# Fitting a minibinder to a DUF4296 domain

How do you cover a surface where greasy and charged side chains sit side by side? That is the problem posed by this helical site on a DUF4296 domain-containing protein from unclassified Fulvivirgaceae. Its leucines, valines and tyrosines invite burial, while its lysines and glutamates need water or a polar partner.

The structures and binding effects described here are all computed, not measured.

Target sequence: MNKKIILFAGIILFSCIKKETREKPPWLLERDQMIGFLIDLHLAEAKLVKLGIKKDSTEKLFKAMEQRLFDKHEISDSIYFKSYNYYLEDIKEMKEIYVAVVDSLNVREQLLKQSKTKK

Starting binder, with 67 residues and two helices facing the site: SKEKIKEIKKKLEKAEKKRKKYIKEVAKNKGNGDDDDDVEELLKLVKKLVKVVVKILEAEEDDDDDD

Each step applies several swaps to the baseline, the best binder so far. Swaps always name binder residues.

## 1. What happens with three new aromatic rings?

I8F, L42Y and V52Y each enlarge an existing contact. Binder I8 rests on target V49 and K50, binder L42 on target M94, K95 and Y98, and binder V52 on target L105 and N106.

Prediction: The variant ranks far lower, and the baseline stays.

Binder F8 adds target A46 and binder Y52 adds target V102, but the tyrosine at 42 loses target K95. Packing also loosens at binder Y22 and V46, so the extra bulk may disturb how the helices sit.

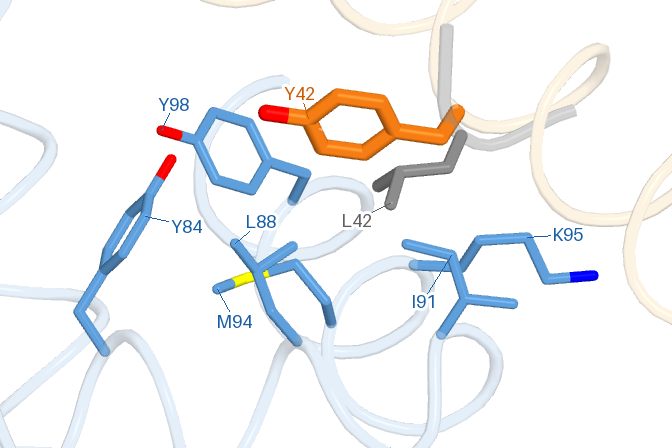
L42Y near target M94, K95 and Y98, with the old side chain gray, the new one orange and target residues blue. Throughout, dashed lines are the polar contacts of just the one model drawn; only those that persist from model to model count as bonds in the text.

## 2. How do A15Y, K30Q and V53I fare?

Binder A15 only grazes target E45, and binder V53 hardly reaches target H42, A46 and L105. Binder K30 hydrogen-bonds to the backbone of target E89.

Prediction: Predicted binding is improved, and all three swaps carry forward.

Binder I53 settles against target H42, L43 and L105, while binder Q30 bonds to the target backbone at both N85 and E89. The tyrosine makes little contact. A filled gap and an extra hydrogen bond are plausible explanations, though neither is tested alone.

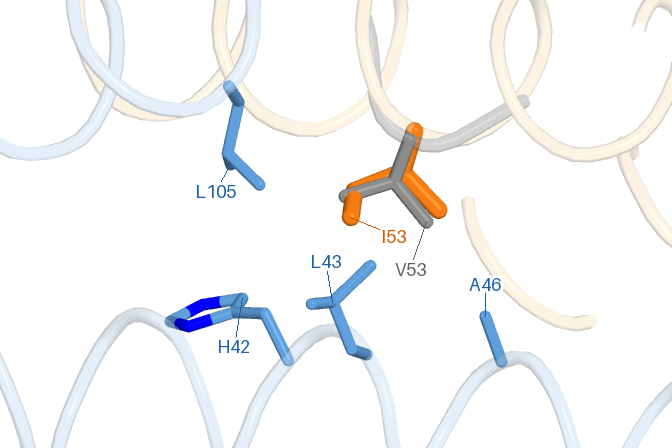
V53I among target H42, L43, A46 and L105.

## 3. What follows from Y22M, K48E and A59K?

Binder Y22 lies against target Y84 and hydrogen-bonds to target N85. Binder K48 touches target V102, while binder A59 meets target L112 and bonds through its backbone to target K116.

Prediction: This set scores far below the baseline and is dropped.

The binder shifts, and both hydrogen bonds disappear. The glutamate scarcely reaches target V102, and the new lysine lies along target L112 and K113. Methionine lacks tyrosine's hydroxyl, which may account for part of the loss.

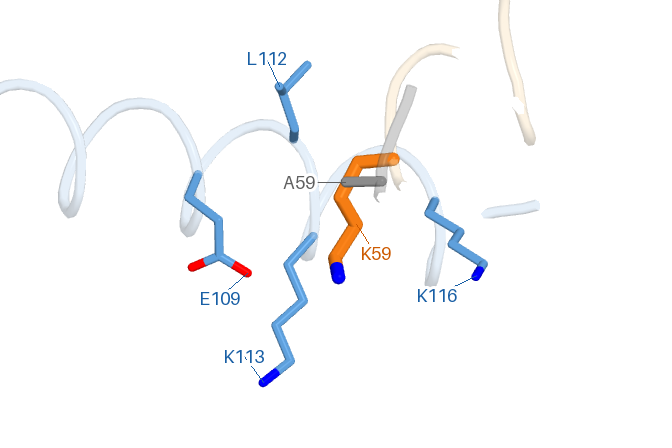
A59K beside target L112, K113 and K116.

## 4. Does it matter where the tyrosines sit?

Y15L removes a ring that skims target V49 and F62. R19Y replaces an arginine that hydrogen-bonds to target H42 and forms a salt bridge with target E45. N32Y changes a loop residue that brushes target L88, E89 and I91.

Prediction: The design ranks higher and becomes the baseline.

Binder L15 rests on target E45, and binder Y19 covers target H42 and E45, hydrogen-bonding to the latter. Binder Y32 leans on target I91 and bonds to the target backbone at E89 and I91. Elsewhere, binder E60 pairs with target K47. Tyrosine's mix of ring and hydroxyl probably suits these partly polar patches.

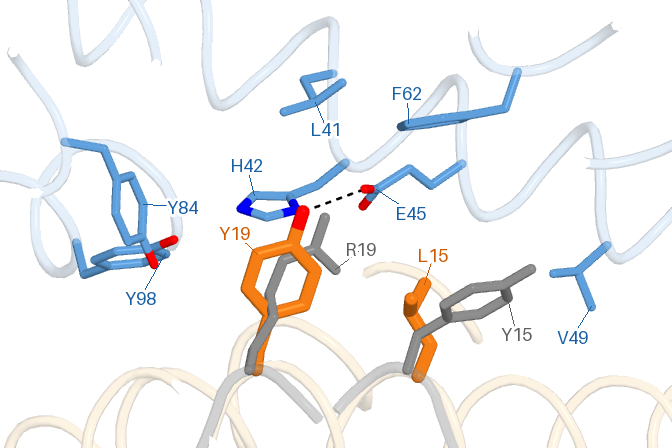
R19Y and Y15L near target H42, E45 and V49.

## 5. What do an aspartate and a methionine do in the second helix?

L42D puts a charge where leucine nestles among target I91, M94, K95 and Y98. A59M lengthens a residue touching target L112.

Prediction: The pair is predicted to impair binding and is not kept.

The binder docks differently, with its D42 paired to target K50 and its M59 lacking a lasting partner. Burying a carboxylate is costly, which could disfavor the original arrangement.

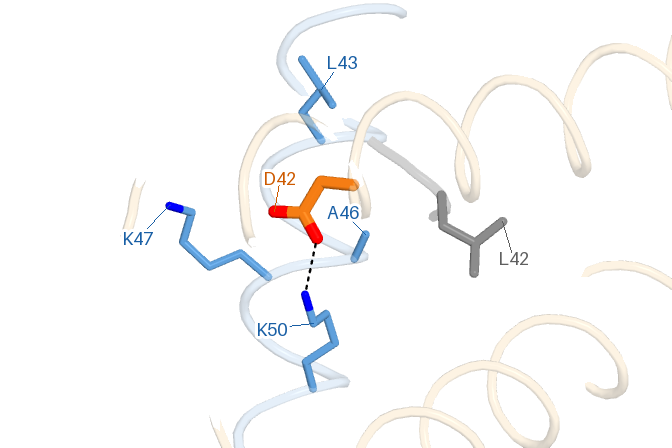
L42D near target K47 and K50, with the old binder laid onto the new pose.

## 6. How does the site respond to E41Q and I56Y?

Binder E41 forms a salt bridge with target K95. Binder I56 sits among target L43, L105, E109 and L112.

Prediction: Predicted binding is essentially unchanged, so the baseline stands.

Glutamine holds target K95 with a hydrogen bond, and tyrosine trades target L105 for R108. Each swap seems to replace roughly what it removes, although opposing effects could also cancel.

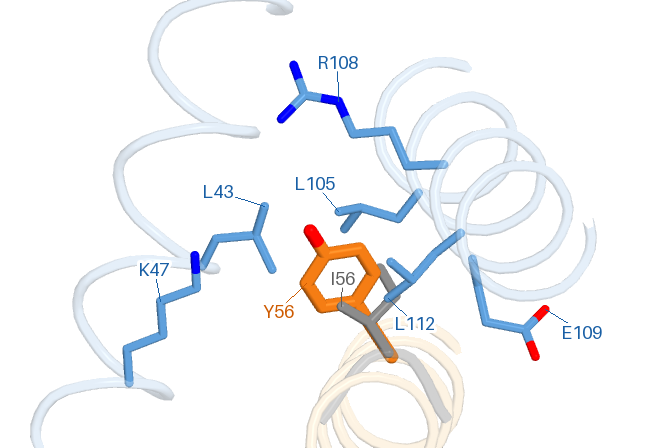
I56Y among target L43, L105, R108, E109 and L112.

## 7. What if a negative charge moves between helices?

A27E adds an acid where alanine lightly touches target I91. D38N neutralizes an aspartate that contacts target I91 and K92 and pairs with target K95.

Prediction: Predicted binding is sharply reduced, and neither swap stays.

The glutamate finds no consistent partner, while the asparagine keeps a hydrogen bond in place of the salt bridge. Binder Y19 and Y32 each lose a hydrogen bond too. Weaker charge pairing may combine with these indirect losses.

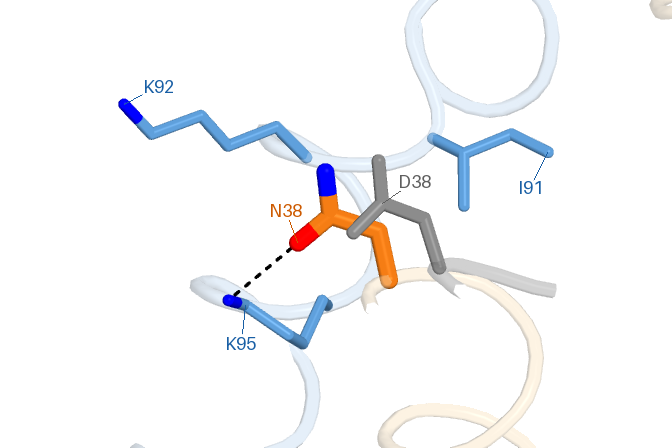
D38N beside target I91, K92 and K95.

## 8. Are hydrophobic side chains interchangeable here?

L45V, L49F and L57V reshape three leucines on the second helix. The first touches target K95, Y98 and V99, the second target H42 and Y98, and the third target A46 and K50.

Prediction: The trio ranks much lower and is discarded.

Binder positions 45 and 49 keep their partners, but 57 loses target A46, and binder D38 no longer pairs with target K95. These modest changes explain the drop only partly. Valine's weaker preference for helices may contribute.

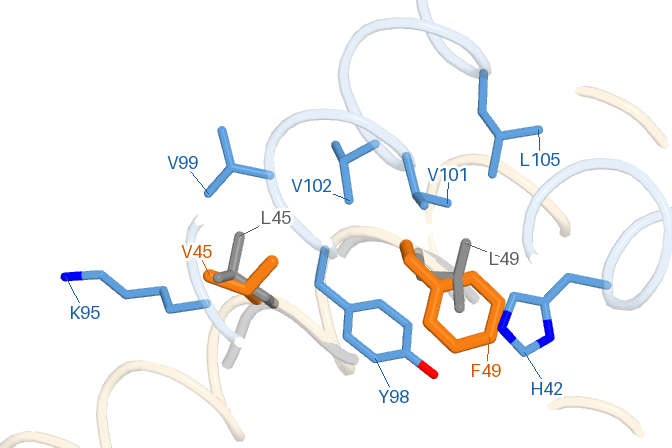
L45V and L49F near target H42, K95, Y98 and V99.

## 9. What comes of K11E and Q30H?

Both swaps sit on the first helix, where binder K11 touches target V49 and binder Q30 touches target E89.

Prediction: Together they are predicted to improve binding, and both join the baseline.

The new residues keep the same partners, so contacts do not explain the gain. One possibility is that glutamate suits the lysine-rich stretch around target K50 better than another lysine does.

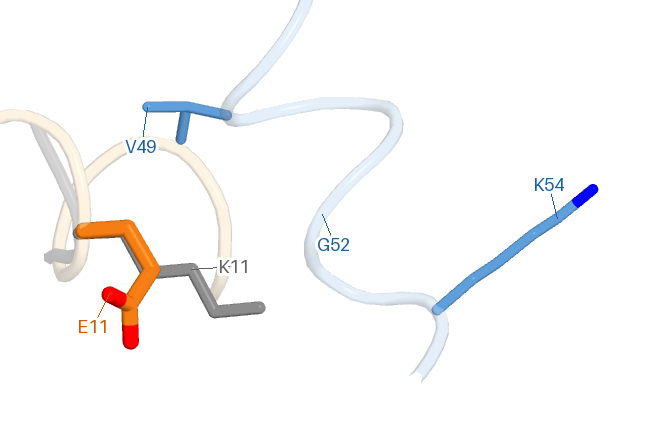
K11E near target V49, G52 and K54.

## 10. Do swaps at the rim make a difference?

N29K changes a residue with no regular target partner. D62E lengthens an acid paired with target K116, and D63L replaces one that only brushes that lysine.

Prediction: The variant scores about level with the baseline, which is retained.

Binder E62 preserves the salt bridge, and both it and binder L63 lie against target K116. Binder K29 stays unengaged. Extra contact with a flexible lysine is perhaps worth little.

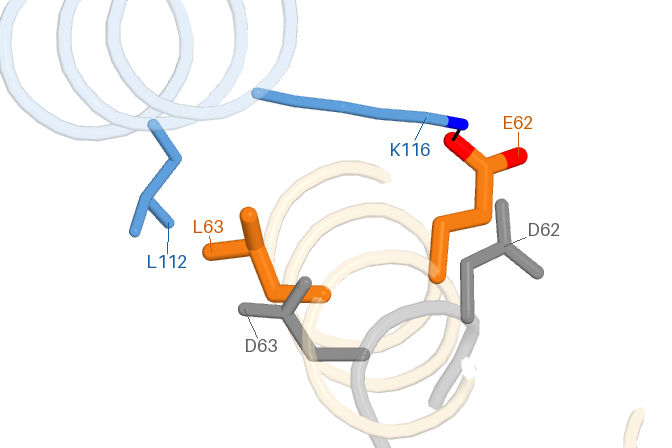
D62E and D63L near target L112 and K116.

## 11. Where do I23T, E61L and D63K lead?

Binder I23 rests on target L88, binder E61 pairs with target K50, and binder D63 grazes target K116.

Prediction: The result falls far below the baseline and is set aside.

Threonine leaves target L88, as does binder Y22. Leucine touches target K50 but cannot match its charge, and the new lysine skims target S115 and K116. The lost packing and salt bridge probably outweigh new hydrogen bonds from binder Y19 and H30.

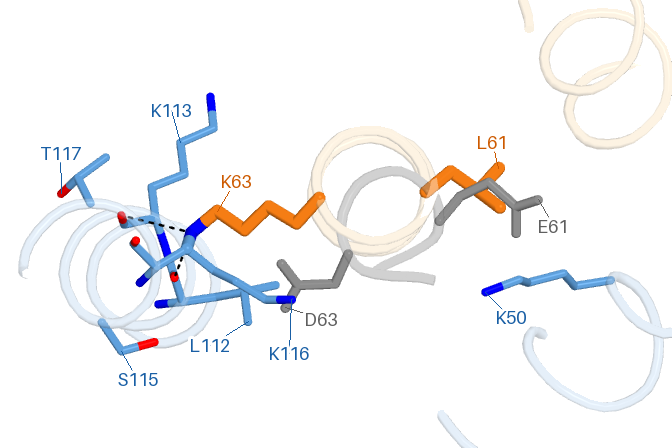
D63K and E61L with target K50, S115 and K116.

## 12. What is the effect of I8Q, D38L and I56W?

Binder I8 touches target K50. Binder D38 meets target I91 and pairs with target K95, while binder I56 fits among target L43, L105, R108 and E109.

Prediction: These swaps are predicted to impair binding severely, and none is adopted.

Glutamine gains a hydrogen bond to the backbone of target K50. However, leucine gives up the salt bridge, and tryptophan loses target L105 and R108. Either loss could matter, although the tolerated tyrosine in step 6 suggests that a ring at 56 is not itself the problem.

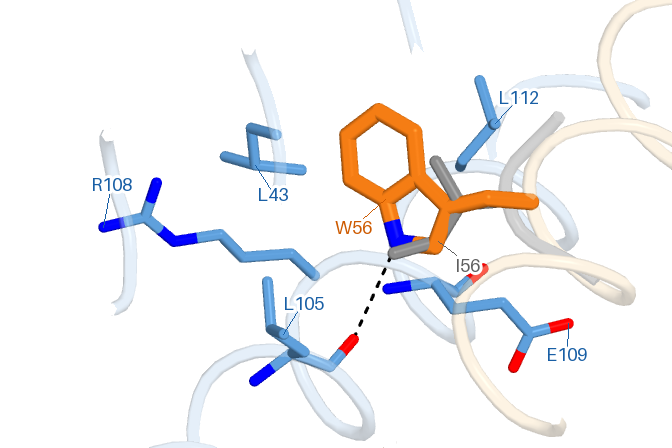
I56W among target L43, L105, R108 and E109.

## 13. How do L12D, Y19F and E60K play out?

Binder L12 covers target A46 and V49. Binder Y19 lies on target H42 and hydrogen-bonds to target E45, and binder E60 pairs with target K47.

Prediction: Predicted binding is greatly reduced, leaving the baseline in place.

Aspartate disengages from the target, while phenylalanine loses target E45 and meets target Y98. The new lysine reaches target L112 but sits close to the like charge of target K47. All three are plausible contributors.

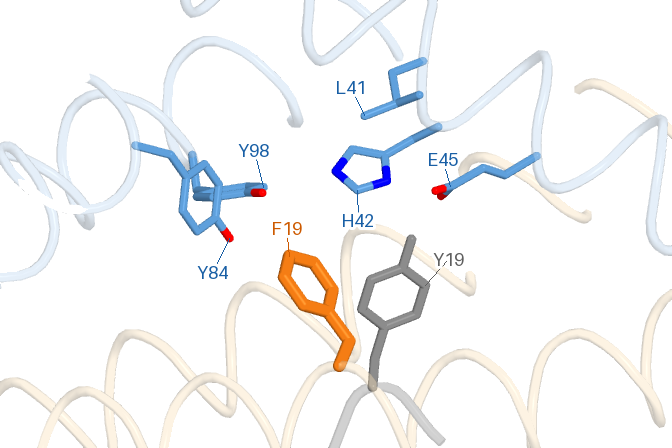
Y19F near target H42, E45 and Y98.

## 14. What if glutamine returns to position 30?

H30Q replaces the histidine lying against target E89. D63L revisits the aspartate at the fringe of target K116.

Prediction: The design ranks about the same, and the baseline is kept.

Glutamine still touches target E89, leucine meets target K116, and binder Y32 loses one bond to the target backbone. Since D63L also appears in the neutral step 10, this hints that K11E matters more than Q30H in step 9.

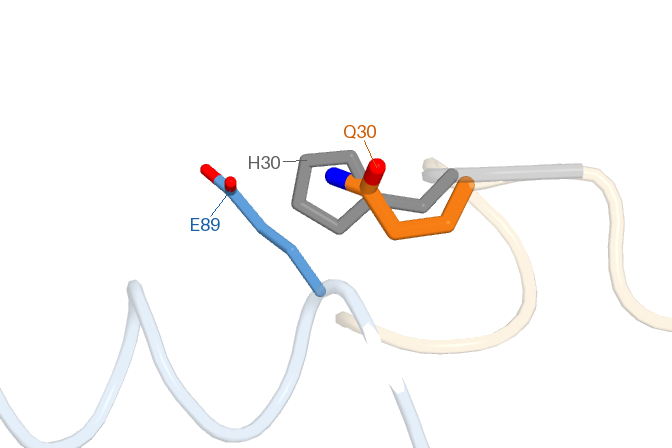
H30Q beside target E89.

## 15. What changes with L15Y, Y32F and K55M?

Binder L15 touches target E45, and binder K55 touches target E109. In the loop, binder Y32 bonds to the target backbone at E89 and I91.

Prediction: This version scores below the baseline and goes no further.

All three positions keep their neighbors, but phenylalanine cannot make the loop's hydrogen bonds, and binder Y22 slips off target L88. The missing hydroxyl is a likely factor, though it is not isolated.

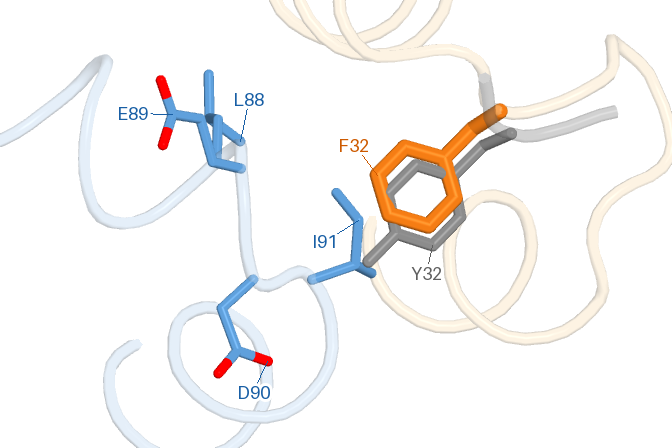
Y32F near target L88, E89, D90 and I91.

## 16. How does the second helix take D38N, V39R and L45A?

Binder D38 pairs with target K95 and, like binder V39, touches target I91. Binder L45 spans target K95, Y98 and V99.

Prediction: The variant ranks far lower, so the baseline holds.

The salt bridge disappears, arginine hardly reaches target I91, and alanine retains only target Y98. Binder Y19 also trades target E45 for Y98. Losing charge pairing and nonpolar cover together probably loosens this region.

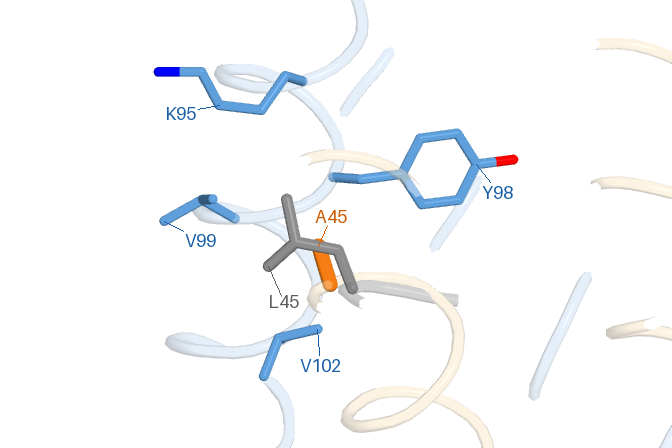
L45A near target K95, Y98, V99 and V102.

## What this target wants

The best design emerges from step 9 and ranks far above the start, with a confidently predicted interface. It carries K11E, A15L, R19Y, K30H, N32Y and V53I.

Final sequence: SKEKIKEIKKELEKLEKKYKKYIKEVAKNHGYGDDDDDVEELLKLVKKLVKVIVKILEAEEDDDDDD

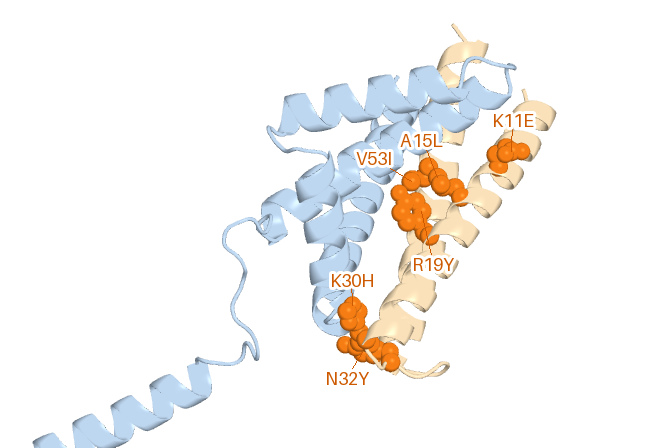
The whole final complex, with the target pale blue, the binder pale orange and side chains that differ from the start as orange spheres.

Because swaps come in groups, preferences at single positions are inferences. The predictions favor an aliphatic core: binder L12 on target A46 and V49, binder I23 on target L88, binder L42 and L45 around target Y98, and binder I53 and I56 against target L105.

Where packing meets polar groups, they favor tyrosine. Binder Y19, Y22 and Y32 hydrogen-bond to the target at E45, at N85, and at the backbone of E89 and I91, respectively. Opposite the target's lysines they favor acids, with binder D38 facing target K95, binder E60 facing target K47 and binder E61 facing target K50. Every variant that replaces binder D38 ranks far lower.

Binder positions 30, 41 and 62 appear to tolerate similar polar residues, and 56 accepts tyrosine. The predictions argue against putting charges in the core, shrinking its leucines, crowding it with several new rings, removing the tyrosine hydroxyls, or giving up the acids at binder positions 38, 60 and 61.